A tryptophan on a short stretch of helix is the most distinctive residue at this site on a DUF2591 domain-containing protein from Burkholderia. Leucines, an isoleucine and several charged side chains make up much of the surrounding surface. The binder was a helical minibinder of 64 residues.

Target sequence: MPPMRTDDLDSRELDYWTARALARDDLPIAFVALEPALVVTFSNGTAARMDARFAPSSRWADATDVLDRLIDVRSARDAHGTLSCVATFDADGTACAAREGHGSGPNLRTALLRAFVRARFGDEVEAMPGEPHVVRHGKLTRHEQGEPIPPHGPRDAEPEPNTIGSLPRQ

Starting binder: MEEELFRLLEEVRTGKPDKKRILKTLRRVARIVSKYRKNLTESERRLFRRIKRYFAKEMDRRGG

Folding the sequences together gives this model.
């Protein structure tokens, strides 16, 4: 599949790569469903985490974890109505890991999400896979079975919300 | 710093601001949090999360 430009990401493709950009490298992220919308599952080392719809391209409520990483943002709208955004994001909670990205789109949410993805992955990303899968350390495996996430510790231990910050908390 | 964050939250909640003002407020909040991140108290972290949740809610309500 040909790569996609980050500024061309929209809808589910943008949601997918936003989730990938939010994911911690040391924890798996599972894409349980890809159509009609993404259902994404994060783990803290157990299978206790609930699957959740993830659509930041459609609503700010799903984008709050991107906002959690936001350090700076500037935006401008051109004569054609296209909004451009330059933003700086905190990759790991230290100023040393801050990354700048830029993106454009019909609205701020889209431009900001594109900037976020670009800050992590650059100007191009691979095409979104067509089948459910798990990503760990940047590598994909098929989601054909309940592959155990390394499960040591009581399964009934309360899940740590150390899932990527893409899921809203109350 | 907590006083400034609280003032920003009150501006957004009471002023019924347009999208430009909400974005400007988000930018100010992000700069404050970035400057003091390592020294934020738990009270300040909770207030920051409230501001972000309020921003997301208001932007969704306004179609933005």
């Amino acid at each position: 599949m040909p790569p996609m430009r980050t500024d061309d990401l929209d809808s589910r493709e943008l949601d997918y790569w936003t989730a990938r950009a939010l994911a911690r490298d040391d924890l798996p992220i599972a894409f349980v469903a890809l159509e009609p919308a993404l259902v994404v599952t994060f783990s803290n080392g157990t299978a206790a985490r609930m699957d959740a719809r993830f659509a930041p391209s459609s609503r700010w409520a799903d984008a709050t974890d991107v906002l959690d990483r936001l350090i700076d943002v500037r935006s401008a709208r051109d004569a054609h109505g296209t909004l451009s955004c330059v933003a700086t994001f905190d990759a790991d909670g230290t100023a040393c890991a801050a990354r700048e990205g830029h993106g454009s789109g019909p609205n701020l949410r889209t431009a900001l999400l594109r900037a976020f993805v670009r800050a992590r992955f650059g100007d191009e990303v691979e095409a979104m896979p067509g089948e459910p899968h798990v990503v760990r350390h940047g590598k994909l495996t098929r989601h054909e079975q309940g592959e155990p996430i390394p499960p040591h510790g009581p399964r009934d231990a309360e899940p740590e919300p150390n899932t990527i910050g893409s899921l809203p908390r109350q | 710093m907590e006083e400034e964050l609280f003032r920003l939250l009150e501006e957004v909640r009471t002023g019924k601001p347009d999208k430009k003002r909400i974005l400007k407020t988000l930018r100010r909040v992000a700069r404050i949090v970035s400057k003091y991140r390592k020294n934020l108290t738990e009270s300040e972290r909770r207030l920051f999360r409230r501001i972000k949740r309020y921003f997301a809610k208001e932007m969704d309500r306004r179609g933005g």

In the starting model, the binder's third helix lay against target Trp60, Leu67 and Asp68, while its second helix covered target Leu70 through Val73 and reached Leu108. All structures and binding effects here are computed estimates that only experiments could confirm.

Each variant was built on the baseline, the best design up to that point, and its mutations were carried forward only if it became the new baseline. Mutated residues always belong to the binder.

## Variant 1: Arg37 and Phe55

With glutamate in place of Arg37 and tyrosine in place of Phe55, predicted binding was reduced. Arg37, in a binder loop, had formed a salt bridge with target Asp90, and Phe55 had rested on target Trp60 and Leu67. The variant could not be placed reliably, so its contacts are unknown. Charge repulsion or a hydroxyl in a greasy patch could have been responsible.

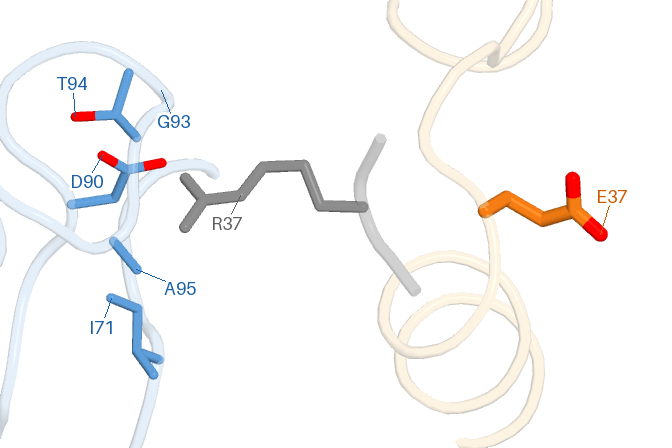
Glutamate at 37 (orange) and the old arginine (gray), overlaid on the earlier pose near target Ile71, Asp90 and Ala95 (blue). Only one of the repeated predictions is pictured each time, with dashes for its possible hydrogen bonds; only those that persist from model to model count as bonds in the text.

## Variant 2: Ser34

Alanine in place of Ser34 was predicted to be advantageous and became part of the baseline. Both side chains sat against target Ile71. Alanine favors helices and brings no hydroxyl to that nonpolar neighbor, which may explain the gain.

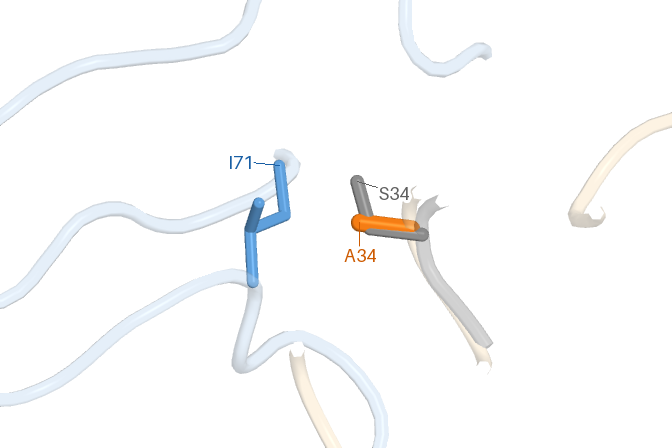
Alanine in place of Ser34, beside target Ile71.

## Variant 3: Leu23, Arg37 and Lys52

Proline in place of Leu23, methionine in place of Arg37 and tyrosine in place of Lys52 made predicted binding much weaker. No dependable pose emerged. Leu23 had touched target Leu108, while Arg37 and Lys52 had paired with target Asp90 and Asp68. Both charges were now gone, and proline may also have disrupted the second helix.

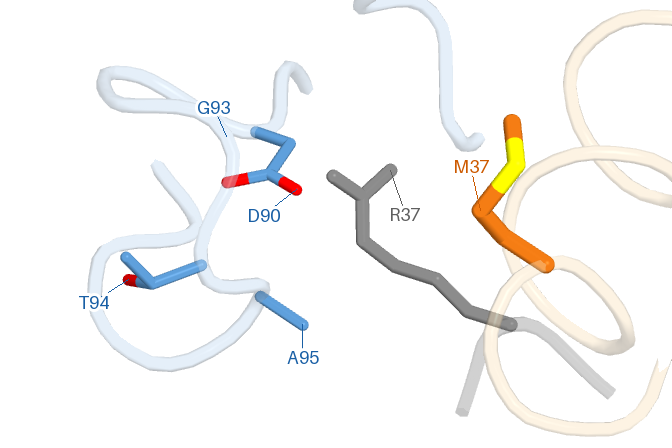
Methionine in place of Arg37, overlaid on the earlier pose near target Asp90, Gly93 and Ala95.

## Variant 4: Leu23, Arg31 and Met59

This variant had phenylalanine in place of Leu23, leucine in place of Arg31 and valine in place of Met59. It was far inferior by the score, and its position on the target was uncertain. Arg31 had only grazed the target, whereas Leu23 and Met59 had met target Leu108 and Trp60. A bulky ring and a short, branched valine may have fitted those spots poorly.

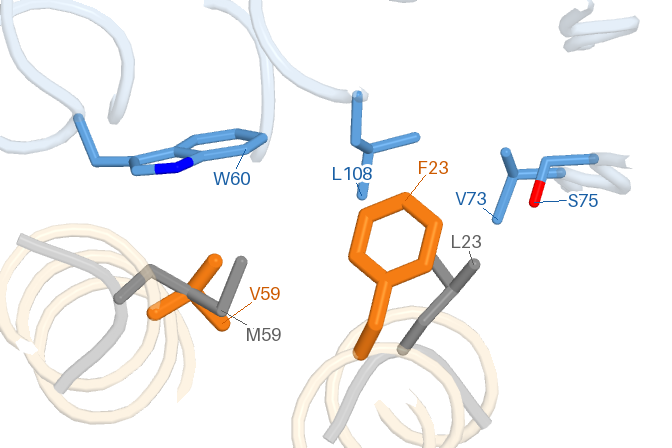
Phenylalanine at 23 and valine at 59, overlaid on the earlier pose with target Trp60 and Leu108.

## Variant 5: Val29 and Lys52

Alanine in place of Val29 and serine in place of Lys52 greatly improved predicted binding, giving a new baseline. Position 29 had no lasting target contact in either form. Serine stayed against target Leu67 and replaced the lysine's salt bridge to target Asp68 with a hydrogen bond. Binder Arg49 also settled against Asp68, while binder Arg37 lost its bridge to target Asp90. A smaller residue at 52 may have let the helix sit more comfortably, though the two mutations were not separated.

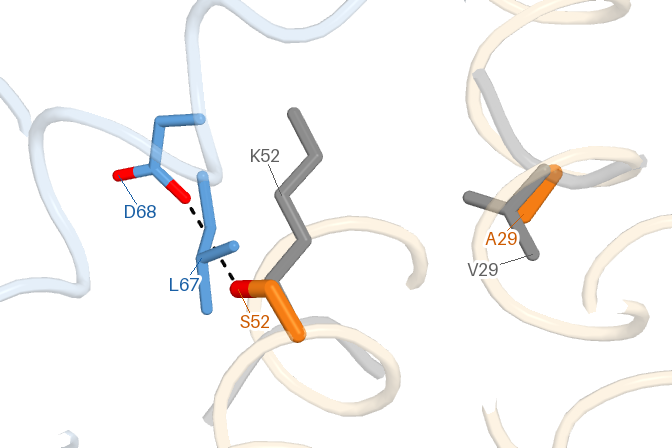
Serine at 52 and alanine at 29 with target Leu67 and Asp68, the old binder overlaid on the new pose.

## Variant 6: Ala30 and Lys57

Serine in place of Ala30, together with glutamate in place of Lys57, was predicted to be very damaging. Serine touched target Leu70 and Ile71 just as alanine had, and position 57 stayed off the interface. The contacts leave the loss unexplained, although a hydroxyl may be unwelcome between two hydrophobic side chains.

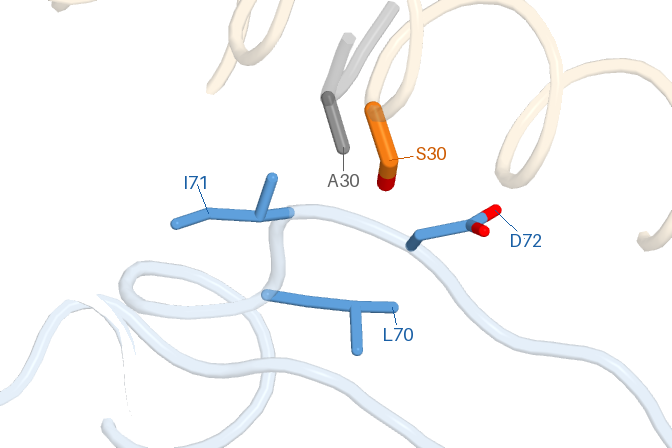
Serine in place of Ala30, near target Leu70, Ile71 and Asp72.

## Variant 7: Tyr36 and Ser43

Asparagine in place of Tyr36 and arginine in place of Ser43 gave a design that was superior by the score, and both were kept. Neither position held a steady target contact before or after, so the interface offers no explanation.

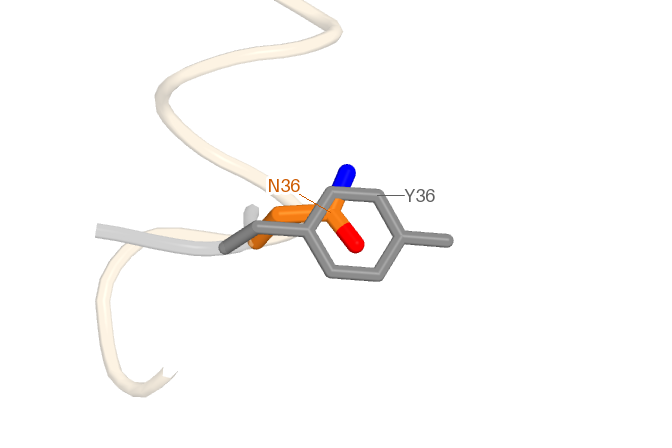
Asparagine in place of Tyr36, with no target residue close enough to draw.

## Variant 8: Phe48, Arg49 and Met59

Predicted binding fell sharply with lysine in place of Phe48, glutamate in place of Arg49 and glutamate in place of Met59. Phe48 and Arg49 had leaned on target Asp68, and Met59 on target Trp60. The new pose was too uncertain to read, but acids beside an aspartate and an aromatic ring are plausible liabilities.

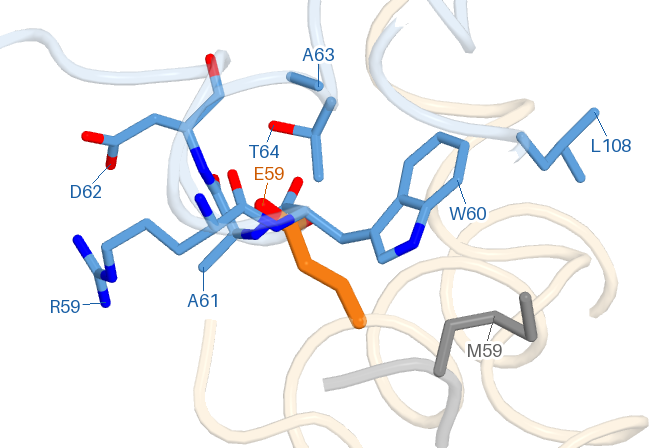
Glutamate in place of Met59, overlaid on the earlier pose near target Trp60, Thr64 and Leu108.

## Variant 9: Arg27 and Arg31

Valine in place of Arg27 and leucine in place of Arg31 left predicted binding much weaker. Both arginines had formed salt bridges with target Asp72, and Arg27 had also hydrogen-bonded to the backbone of target Val73. Valine scarcely reached the target, while leucine lay against target Leu70 and Asp72. The binder shifted, and its Leu26 and Ala30 left Leu70, suggesting that at least one arginine had anchored the second helix.

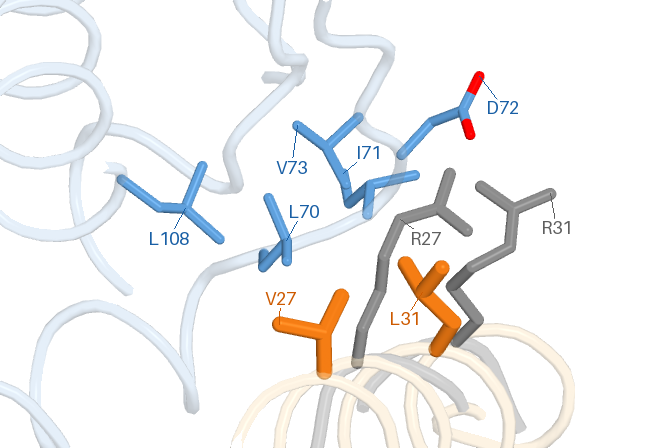
Valine at 27 and leucine at 31 near target Leu70, Asp72 and Val73, the old binder overlaid on the new pose.

## Variant 10: Ala34 and Phe55

With methionine in place of Ala34 and tyrosine in place of Phe55, the design was far inferior by the score. Methionine still met target Ile71, and tyrosine still met target Trp60 and Leu67. However, binder Ala30 lost target Leu70 and binder Arg31 lost target Asp72. Extra bulk at either mutated position may have loosened the fit.

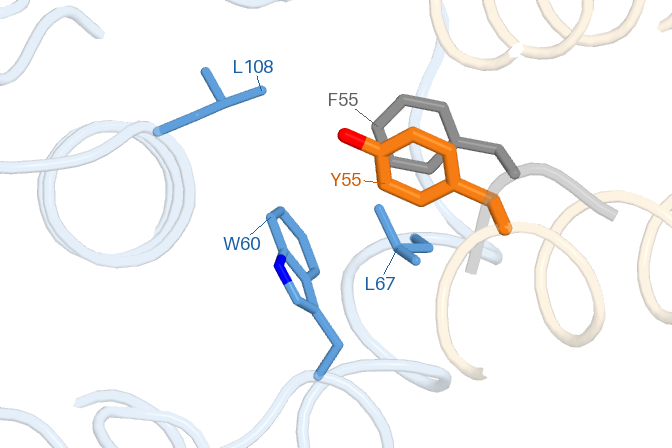
Tyrosine in place of Phe55, with target Trp60, Leu67 and Leu108.

## Variant 11: Phe48, Ala56 and Asp60

Histidine in place of Phe48, tryptophan in place of Ala56 and isoleucine in place of Asp60 were together predicted to be very damaging. The model found no convincing pose. Phe48 had touched target Asp68, and Ala56 had sat against target Trp60, probably with little room for a large ring. Binder Asp60 had hydrogen-bonded to the backbone of target Trp60 and Ala61, which an isoleucine side chain cannot do.

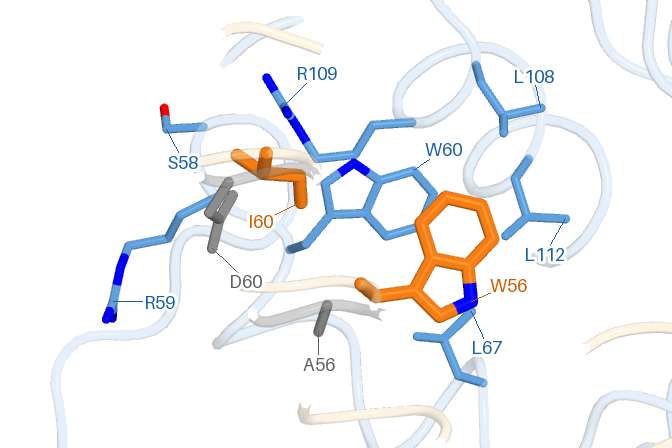
Tryptophan at 56 and isoleucine at 60, overlaid on the earlier pose near target Arg59, Trp60 and Leu67.

## Variant 12: Ala30 and Arg53

Arginine in place of Ala30 and lysine in place of Arg53 greatly reduced predicted binding. The new arginine added hydrogen bonds to the backbone of target Asp68 and Leu70, but binder Leu26 came away from Leu70. Lysine lost the salt bridge that Arg53 had made with Asp68 and only brushed target Thr64. The added bonds apparently did not repay these losses.

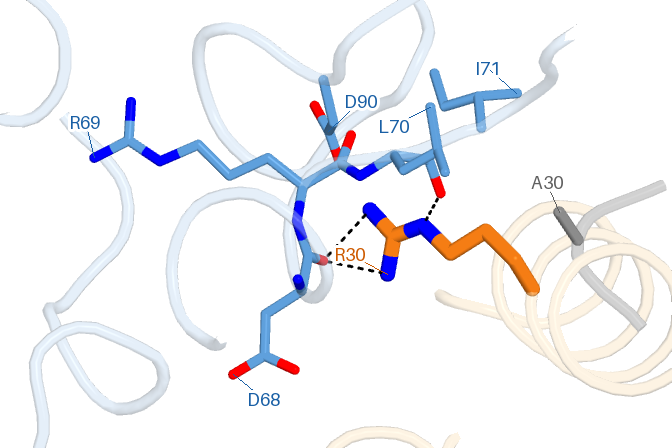
Arginine in place of Ala30, near target Asp68, Leu70 and Ile71.

## Variant 13: Ala30 and Arg50

Predicted binding was weaker with methionine in place of Ala30 and glutamate in place of Arg50. Position 50 stayed clear of the target. Methionine reached beyond target Leu70 and Ile71 to Asp72, but the pose moved, separating binder Leu26 from Leu70 and breaking the bridge from binder Arg27 to Asp72. Even a nonpolar side chain may be too large here.

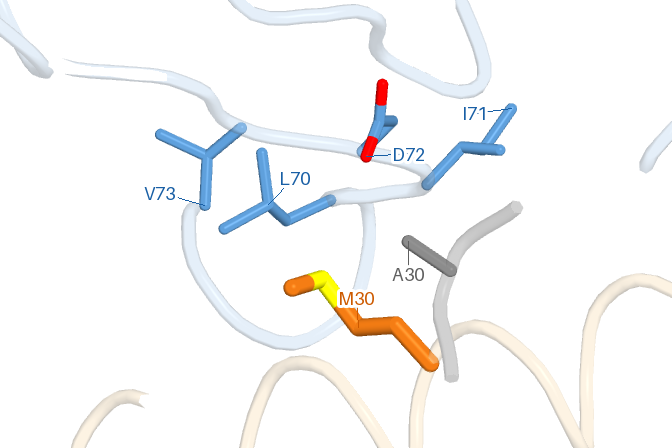
Methionine in place of Ala30, beside target Leu70 through Val73.

## Variant 14: Thr25 and Gly64

Valine in place of Thr25 and alanine in place of Gly64 were predicted to be tolerated, with too little change to replace the baseline. Position 25 remained off the interface. The binder's last residue hydrogen-bonded to target Trp60 through its backbone, which alanine did as well.

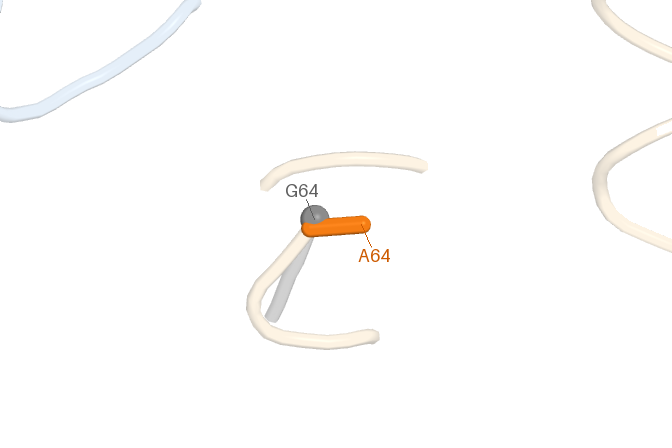
Alanine in place of Gly64, with no target residue close enough to draw.

## Variant 15: Arg27 and Arg53

Methionine in place of Arg27 and isoleucine in place of Arg53 proved far inferior by the score. Methionine stayed against target Asp72 and Val73, and isoleucine against target Thr64, but the arginines' polar bonds were gone. The binder shifted, pulling its Leu26 and Ala30 off target Leu70. New salt bridges from binder Arg49 to target Asp65 and Asp68 seemingly could not compensate.

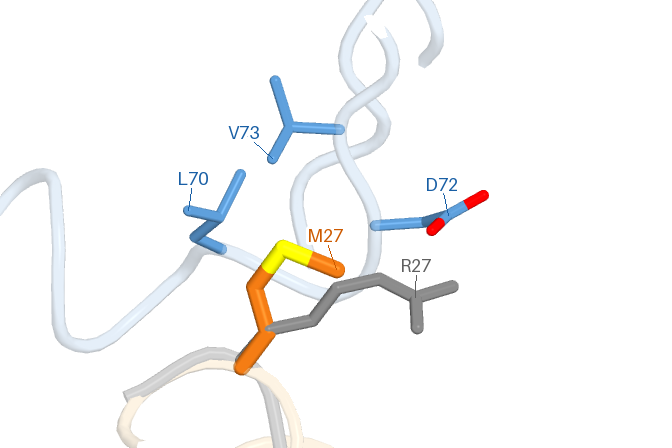
Methionine in place of Arg27 near target Leu70, Asp72 and Val73, the old binder overlaid on the new pose.

## Variant 16: Leu23, Phe48 and Asp60

Threonine in place of Leu23, tryptophan in place of Phe48 and glutamate in place of Asp60 reduced predicted binding. Threonine hardly reached target Leu108, which binder Met59 now touched. Tryptophan hydrogen-bonded to the backbone of target Asp68. Glutamate kept the bond to target Trp60 but lost target Ala61 and Arg59, hinting that aspartate's length suited this spot.

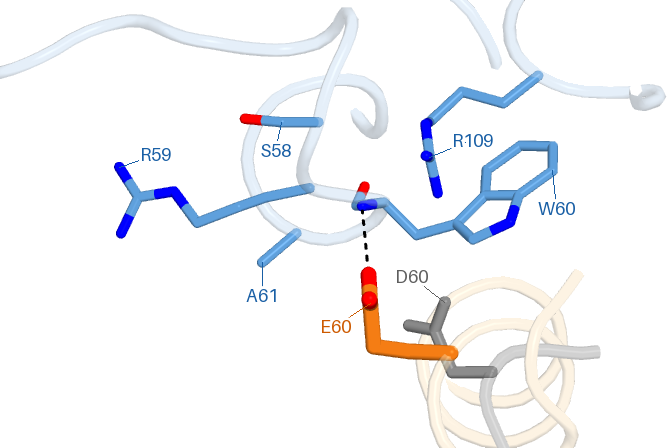
Glutamate in place of Asp60, near target Arg59, Trp60 and Ala61.

## Variant 17: Lys38, Phe48 and Tyr54

With glutamate in place of Lys38, lysine in place of Phe48 and alanine in place of Tyr54, predicted binding was stronger, and all three entered the baseline. Positions 38 and 54 made no steady target contact. Where phenylalanine had simply leaned on target Asp68, lysine hydrogen-bonded to the backbone of target Leu67 and Asp68. An amine suits backbone carbonyls, though its share of the gain is unknown. The same lysine appeared in variant 8, so the glutamates there now looked the likelier problem.

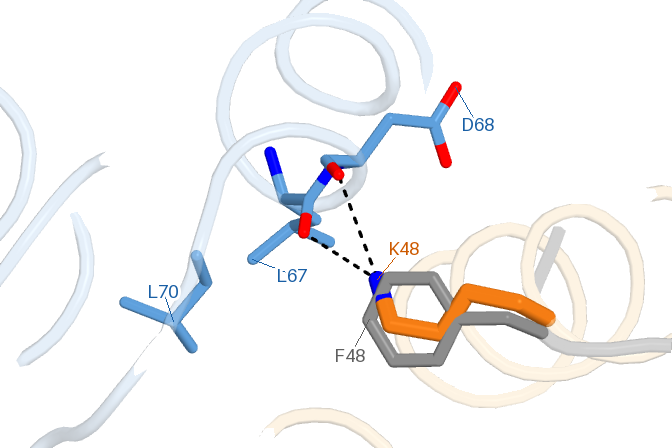
Lysine in place of Phe48, beside target Leu67, Asp68 and Leu70.

## Variant 18: Arg31

Leucine in place of Arg31, this time alone, left predicted binding essentially unchanged, and the baseline stood. The arginine had only skimmed target Ile71 and Asp72, and leucine rested against Asp72. This points to the loss of Arg27 as the main trouble in variant 9, although the baseline had changed since.

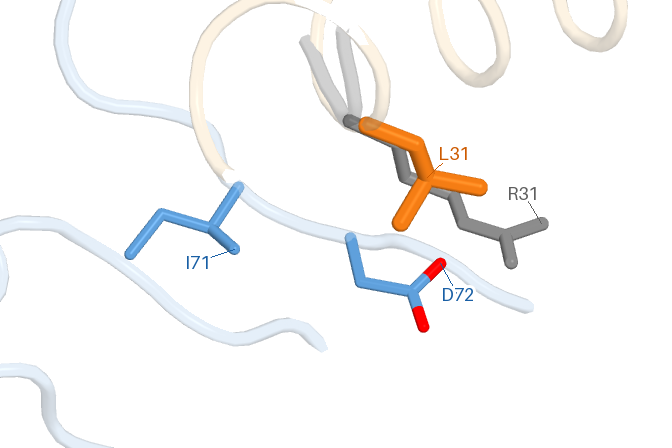
Leucine in place of Arg31, near target Ile71 and Asp72.

## Variant 19: Ser52

Histidine in place of Ser52 was predicted to be very damaging. It kept the hydrogen bond to target Asp68 and added one to the backbone of target Leu67, which binder Leu26 now touched too. These richer contacts do not explain the loss, but the ring may have crowded a spot better suited to serine.

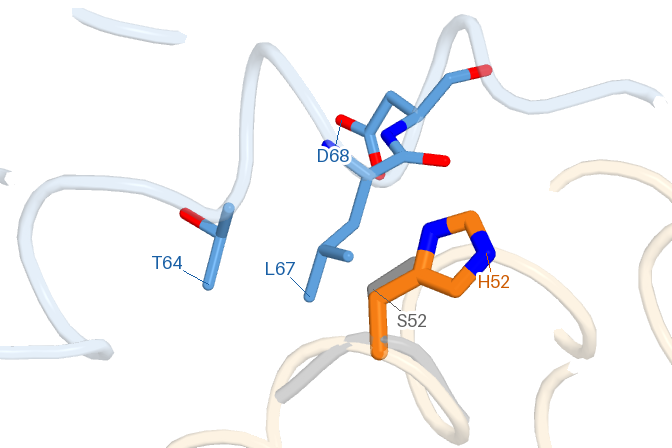
Histidine in place of Ser52, with target Thr64, Leu67 and Asp68.

## What the target wants

The best design was variant 17, far superior to the start by the score and with a confidently modelled interface. It carried Ala29, Ala34, Asn36, Glu38, Arg43, Lys48, Ser52 and Ala54 as its mutations.

Final binder: MEEELFRLLEEVRTGKPDKKRILKTLRRAARIVAKNRENLTERERRLKRRISRAFAKEMDRRGG

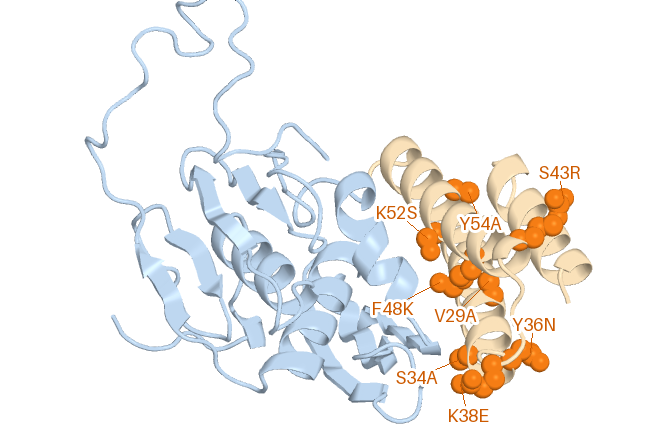
The final complex, with the target pale blue, the binder pale orange and the mutated side chains as orange spheres.

On the binder's second helix, the predictions favored leucines at 23 and 26 against target Leu108 and Leu70, alanines at 30 and 34 against target Ile71, and Arg27 holding target Asp72 and the Val73 backbone. Position 31 accepted arginine or leucine.

On the third helix, they favored nonpolar Phe55, Ala56 and Met59 around target Trp60, with binder Asp60 bonding to the backbone there. Near target Thr64, Leu67 and Asp68, the preferred set was a small, polar Ser52 flanked by basic Lys48, Arg49 and Arg53.

Only positions 31, 34 and 52 were mutated alone, so the other preferences are less certain. The predictions argued against enlarging positions 30, 34, 52 or 56, removing Arg27, and placing acids beside the target's aspartates or Trp60. Extra contacts were a poor guide, since several bulkier side chains made more of them in variants with weaker predicted binding.